# Nanobody variants against a bacterial GIY-YIG domain protein

The target was a bacterial GIY-YIG domain-containing protein, and the sequence used may represent just one domain of it. The site considered here ran from a stretch of β-strand onto the neighbouring helices, a surface mixing aromatic, aliphatic and charged side chains.

Target sequence: MYFIYILQSLKDQRTYVGYTDNVERRLIQHNSGYVRSTKHRIPFKLVFTEEFEIPAEAKRRELYWKSGAGRRQLKEYFDK

Starting nanobody: EVQLVESGGGVVQPGGSLRLSCAASGFTVRLSNLYWYRQAAGIERELIARILVGDLIYYVDSVKGRFTISRDNSENTMYLQMNSLRAEDTGLYYCAKETFGADGGFHNIWGQGTLVTVSS

Predicted complex (target, then binder):
């Protein structure tokens, strides 16, 4: 089982989109400062996930959430 | 296949209590944003409580202090404990799971509902 996960930084209120096979372990890695791209933005909270059986589907979905259309949908989600 | 099945509804007197269950299959309750809605006759479904990932909980004012939302991740089940029930709490109670459409739009997957009747 593969996951797209969306975090929100409690420091800057901006999102992070990631991909993993274990959401709980990955969130701990982020919040422990072990992830270079996010270590200066900790702590994070988990706000949403999507589950996939096939890793290629999860990766395509990650690209969607990082796209302009996906970013607009996330903004609407947080503004509601 | 994602499914939600509500149970625990019934007939109670004002001031009584009920515990509703929302049994989930096809997804992980711990990792999902989940909602309780209710619908009185002739009225649109209204949100009454939600539990988001990270156990972030919200209640509408009309149920705050009387209703408690929770989940048991080992049973993959969400609950609604309803205390101090009133006649206006009568209605069909639904659990819902937030999901995405193909174009990234958000919508709910619903259970069939469980009926709660509060009558003297």

All structures and binding effects described here were computed, so experiments might tell a different story. Residues are numbered sequentially along each chain, without an antibody numbering scheme. Each step was made on the current lead, meaning the best design up to that point, and compared with it. The first lead was the starting nanobody, which could not be placed reliably on the target.

Step 1. F100N replaced an aromatic ring in the binder's CDR3 with a small amide. With no dependable pose, Phe100 had no assignable partners. Predicted affinity was lower. The variant could not be placed either, so the idea that useful hydrophobic surface had been lost was only a guess.

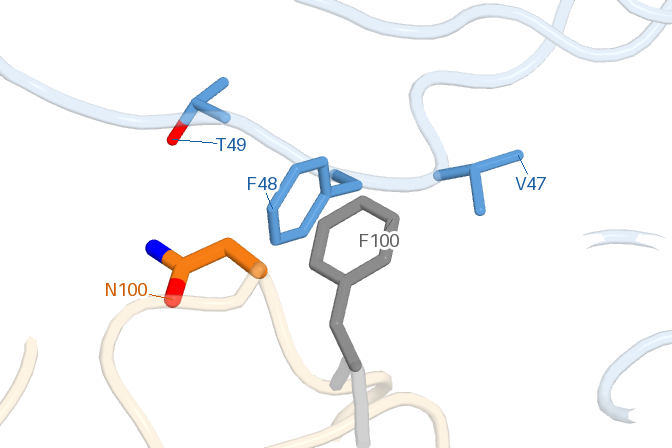
F100N near target Val47, Phe48 and Thr49, with the old binder laid onto the new pose, the old side chain gray, the new one orange and target residues blue. Dashes in these pictures mark polar contacts in a single prediction; only those that persist from model to model count as bonds in the text.

Step 2. E98L exchanged an acidic CDR3 residue, its contacts likewise unknown, for a hydrophobic one. The swap lowered predicted affinity. The binding mode remained uncertain and offered no structural explanation.

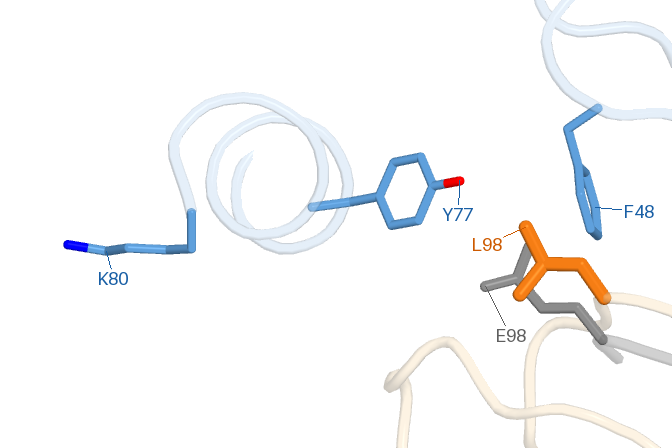
E98L with target Phe48, Tyr77 and Lys80.

Step 3. G54D put a carboxylate on a CDR2 glycine whose position against the target was undefined. Predicted affinity came out far higher, and the variant became the current lead. The complex now had a defined pose, though Asp54 only grazed target Lys45 and Leu46. Attraction to the lysine or a less flexible loop may have helped, but such light contact did not account for so large a change.

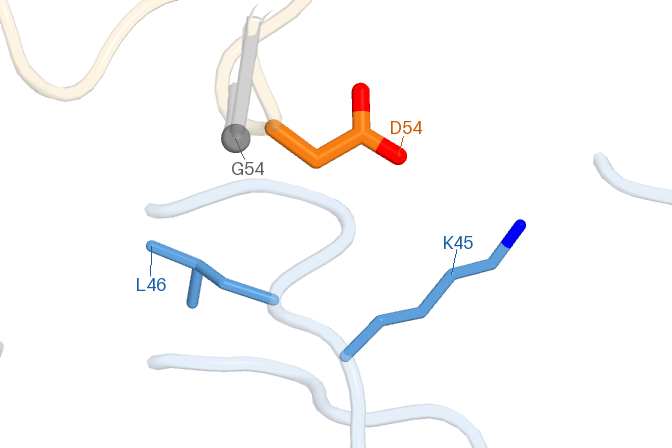
G54D beside target Lys45 and Leu46.

Step 4. A102P+F106P introduced two prolines into CDR3. The backbone of Ala102 had hydrogen-bonded to target Arg61, while Phe106 lay against target Tyr77 and Lys80. The pair gave higher predicted affinity and was carried forward. Pro102 kept the bond to Arg61, and Pro106 still rested on Tyr77, though no longer on Lys80. Proline restricts the backbone and may have steadied the loop in its bound shape, but the two swaps could not be credited separately.

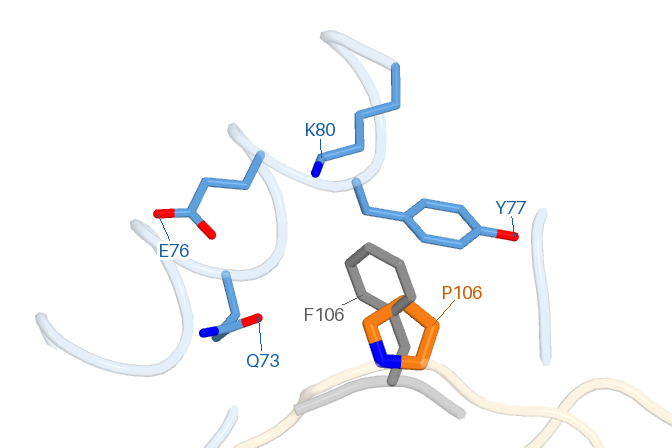
F106P with target Gln73, Glu76, Tyr77 and Lys80.

Step 5. G101S added a small side chain to a CDR3 glycine whose backbone also bonded to target Arg61. Predicted affinity was lower than the current lead's. Ser101 lost the bond and merely brushed the arginine, suggesting that this version of the loop could not take a side chain there without shifting.

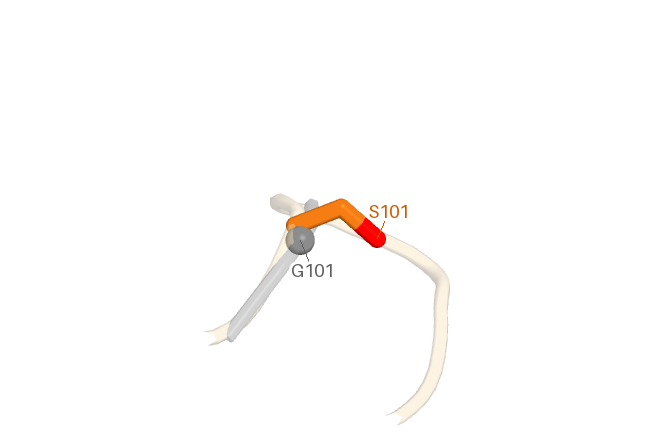
G101S, with no target residue close enough to be drawn.

Step 6. V53I added one carbon to a CDR2 valine nestled against target Leu46 and Val47. The result was a far lower predicted affinity. Ile53 kept both partners and reached target Phe48. In CDR3, Phe100 gained packing and Gly104 a backbone hydrogen bond, both with target Gln73, while Pro102 lost its bond to target Arg61. The extra bulk probably nudged the whole binder into a poorer fit, despite the new contacts.

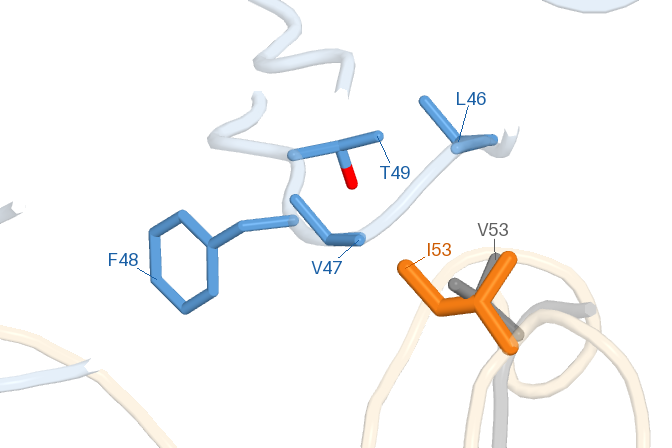
V53I against target Leu46, Val47, Phe48 and Thr49.

Step 7. T28K+V53M lengthened one side chain in CDR1 and one in CDR2. Thr28 had made both backbone and side-chain hydrogen bonds to target Glu51, and Val53 sat on target Leu46 and Val47. Predicted affinity fell far below the current lead's, and the model no longer settled on a pose. Lysine, although opposite in charge to glutamate, may have been unable to copy threonine's short-range bonding, and methionine may have been too long. Either could have been responsible.

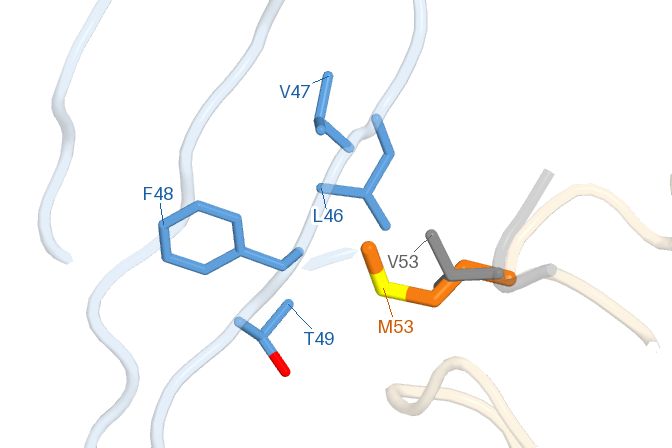
V53M near target Leu46, Val47 and Phe48, with the variant laid onto the earlier design's pose.

Step 8. P102W+G104L brought two large hydrophobic groups into CDR3. Pro102 had bonded through its backbone to target Arg61, and Gly104 had skimmed target Arg61, Tyr64, Trp65 and Gln73. This variant had much lower predicted affinity. Trp102 spread over target Arg60, Arg61 and Tyr64, while target Gln73 bonded to the Leu104 backbone and met binder Phe100. However, the backbone bonds from binder positions 101 and 102 to Arg61, and from 103 to Tyr64, all disappeared. The added packing apparently could not compensate for displacing the loop.

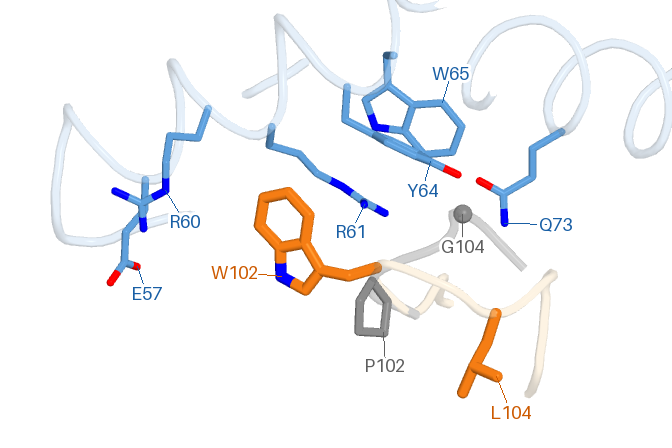
P102W+G104L among target Arg60, Arg61, Tyr64, Trp65 and Gln73.

Step 9. L56D placed a charge at a CDR2 position where leucine had no persistent target partner. Predicted affinity was higher, making this the current lead. Asp56 had no persistent partner either, so contacts did not explain the gain. A polar residue may simply have suited an exposed position better.

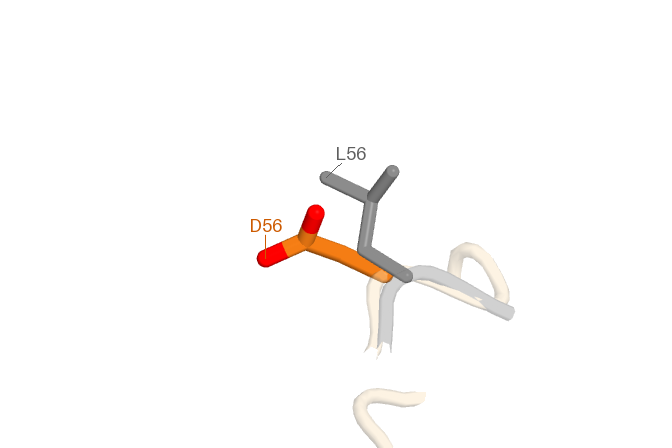
L56D, with no target residue near enough to be shown.

Step 10. F100Y+G104P added a hydroxyl to one CDR3 residue and rigidified another. Phe100 had been seated among target Phe48, Glu50, Trp65 and Tyr77, while Gly104 lightly touched the target helices. Together the swaps left predicted affinity far lower. Tyr100 retained those partners and made a backbone bond to target Arg61, and Pro104 just reached target Glu76. Binder Pro102 and Asp103 lost their bonds to target Arg61 and Tyr64. Proline may have distorted the turn, or the hydroxyl may have been awkward to bury.

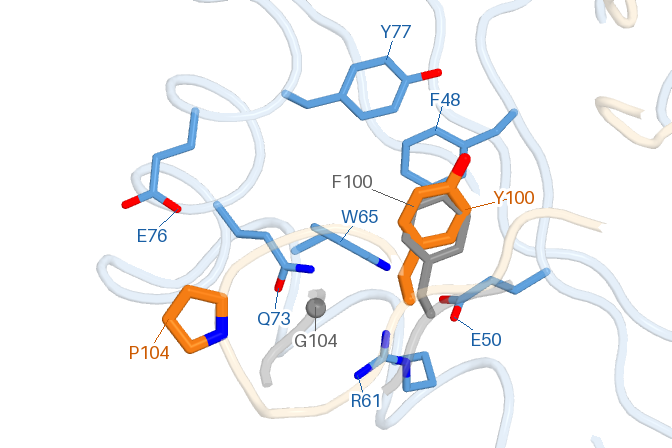
F100Y+G104P with target Phe48, Glu50, Arg61, Trp65, Glu76 and Tyr77.

Step 11. L52F+D103G enlarged a CDR2 leucine that had no lasting target contact and stripped the side chain from CDR3 Asp103, whose backbone bonded to target Tyr64. Predicted affinity was essentially unchanged, and the current lead stayed. Phe52 remained out of steady contact, and Gly103 preserved the bond. That bond needed only main-chain atoms, which probably made the aspartate side chain dispensable.

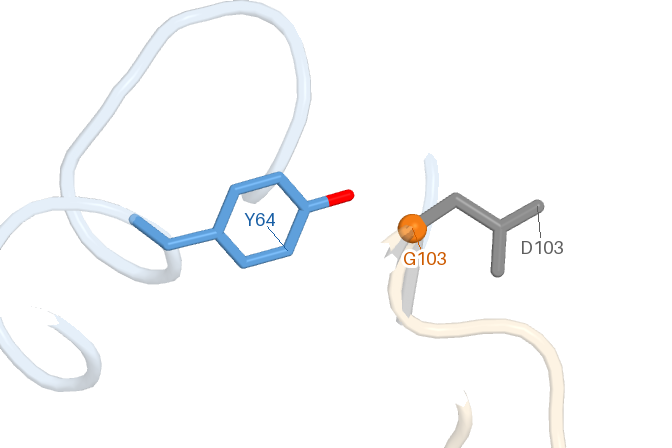
D103G beside target Tyr64.

Step 12. G101R+D103G paired the same truncation with a long, basic side chain in CDR3. The backbones of Gly101 and Asp103 had bonded to target Arg61 and Tyr64, respectively. Predicted affinity dropped sharply. Gly103 held its bond, but Arg101 scarcely touched Arg61, and binder Phe100 slipped off target Glu50. Since D103G had been tolerated alongside L52F, the new arginine was the likelier cause, through bulk or repulsion from Arg61.

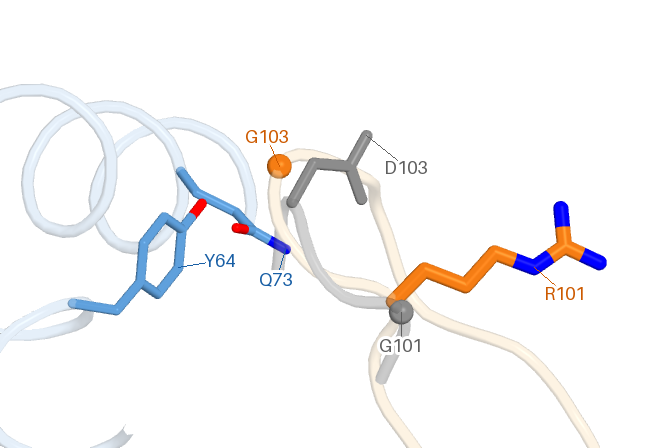
G101R+D103G with target Tyr64 and Gln73.

Step 13. G101S+P106Q combined serine at the CDR3 glycine that bonded to target Arg61 with glutamine at the proline resting on target Tyr77. The combination had higher predicted affinity and took over as the current lead. Ser101 now kept the backbone bond, and Gln106 lay against Tyr77. Set beside step 5, this suggested that serine's effect depended on its surroundings. Removing the proline may have let the loop accommodate it, although Asp56 was also present by now and P106Q was never tried alone.

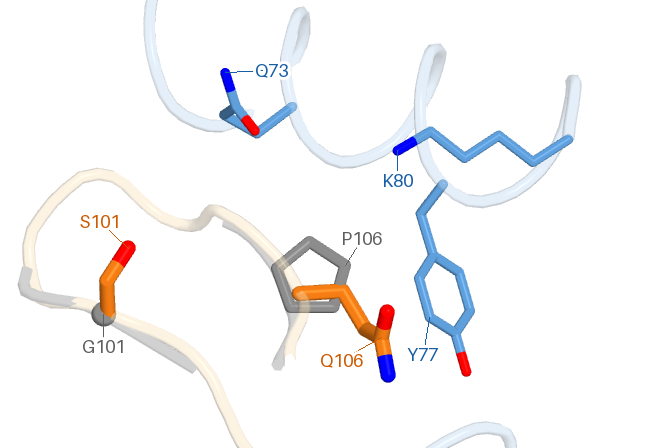
G101S+P106Q with target Gln73, Tyr77 and Lys80.

Step 14. F100L substituted a branched aliphatic group for the CDR3 ring held by target Phe48, Glu50, Trp65 and Tyr77. Predicted affinity was far lower. Leu100 kept the aromatic partners, lost Glu50 and bonded through its backbone to target Arg61. Binder Leu31 and Glu98 gained packing on target Thr49 and Phe48, respectively. The backbone bond of binder Ser101 moved from Arg61 to target Gln73, and those of Pro102 and Asp103 broke. The flat ring probably served both to fill its site and to position the loop that followed.

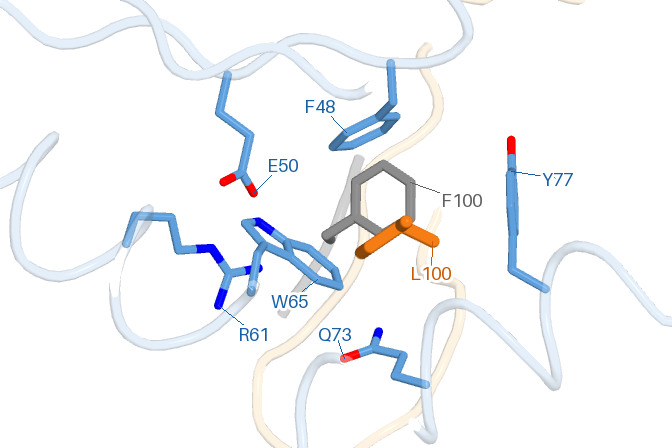
F100L among target Phe48, Glu50, Arg61, Trp65, Gln73 and Tyr77.

Step 15. T28L+V53L put leucines in place of the CDR1 threonine bonded to target Glu51 and the CDR2 valine on target Leu46 and Val47. A much lower predicted affinity followed. Leu28 lost both hydrogen bonds and only brushed Glu51, while Leu53 traded Val47 for target Phe48. The effects were not separable, but every larger residue tried at binder position 53 had accompanied a large loss, consistent with a tight size limit.

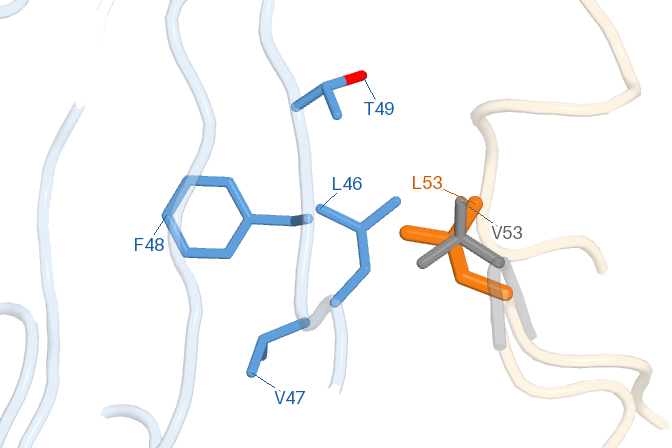
V53L against target Leu46, Val47, Phe48 and Thr49.

Step 16. L31W+D54Q enlarged a CDR1 residue and neutralised one in CDR2. Leu31 had leaned on target Phe3 and Val23, with a backbone bond to target Thr49, and Asp54 had grazed target Lys45 and Leu46. Predicted affinity stayed about level, so neither swap was kept. Trp31 preserved leucine's contacts and added target Glu24 and Leu46, while Gln54 packed against Leu46 and hydrogen-bonded to its backbone. There seemed to be room here, but the added contacts brought no net benefit.

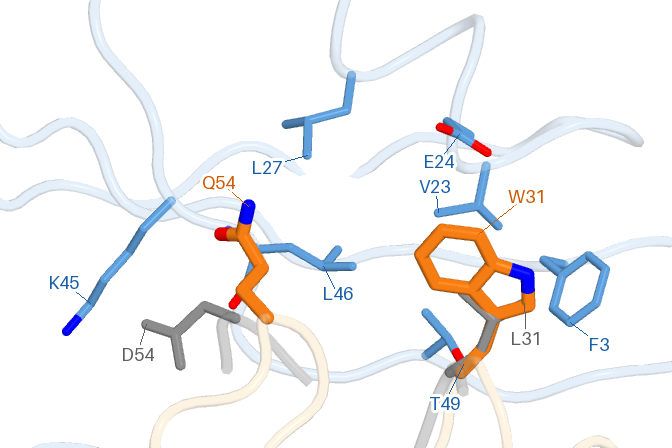
L31W+D54Q with target Phe3, Val23, Glu24, Lys45, Leu46 and Thr49.

Step 17. G104S gave a small polar side chain to the CDR3 glycine that skimmed target Arg61, Tyr64, Trp65 and Gln73. The swap made predicted affinity far lower. Ser104 found no stable partner, binder Ser101 and Pro102 lost their bonds to Arg61, and binder Phe100 left target Glu50. Glycine probably allowed a turn that other residues could not comfortably adopt, which would also fit the leucine and proline variants.

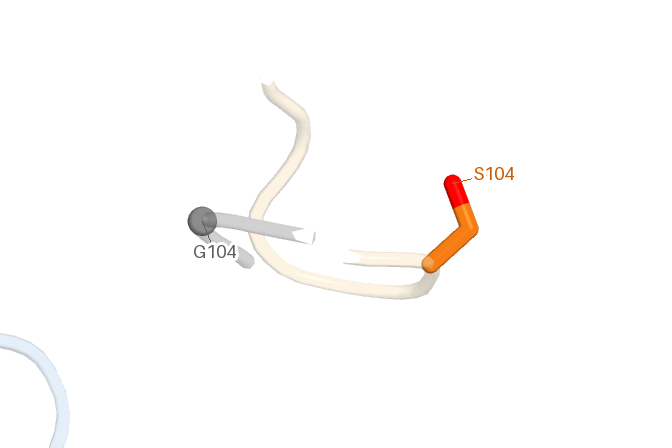
G104S, with the old binder laid onto the new pose and no target residue close enough to be drawn.

The best design overall was the lead from step 13. It differed from the start by G54D+L56D+G101S+A102P+F106Q and had far higher predicted affinity, with a confidently modelled interface.

Final nanobody: EVQLVESGGGVVQPGGSLRLSCAASGFTVRLSNLYWYRQAAGIERELIARILVDDDIYYVDSVKGRFTISRDNSENTMYLQMNSLRAEDTGLYYCAKETFSPDGGQHNIWGQGTLVTVSS

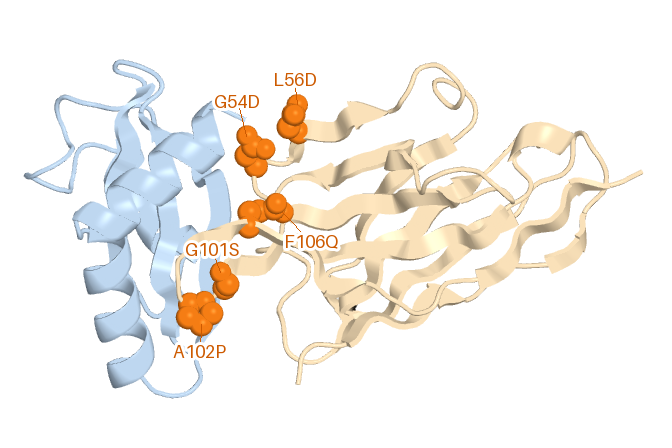
The whole final complex, with the target pale blue, the binder pale orange and side chains that differ from the start as orange spheres.

Along the target's strand, the predictions favoured compact, closely fitting side chains. Binder Thr28 hydrogen-bonded to target Glu51, Asn33 bonded to the backbone of target Val47, and Val53 fitted against target Leu46 and Val47. A hydrophobic residue at binder position 31 covered target Phe3 and Val23 while its backbone bonded to target Thr49. Aspartate was preferred over the starting residues at binder positions 54 and 56, despite little or no direct contact.

Toward the helices, they favoured phenylalanine at binder position 100, seated among target Phe48, Glu50, Trp65 and Tyr77, followed by a loop presenting its backbone to target Arg61 and Tyr64. That loop did best with a small residue at 101, proline at 102 and glycine at 104, while the side chain at 103 seemed to matter little. Target Tyr77 was further held by two polar binder residues, Glu98 through a hydrogen bond and packing, and Gln106 through packing.

The predictions argued against enlarging binder Val53, replacing Glu98, Phe100 or Gly104 and, on the weaker evidence of paired swaps, replacing Thr28 or adding bulk at 101 and 102. Contacts gained at the expense of the CDR3 backbone bonds consistently came with lower predicted affinity.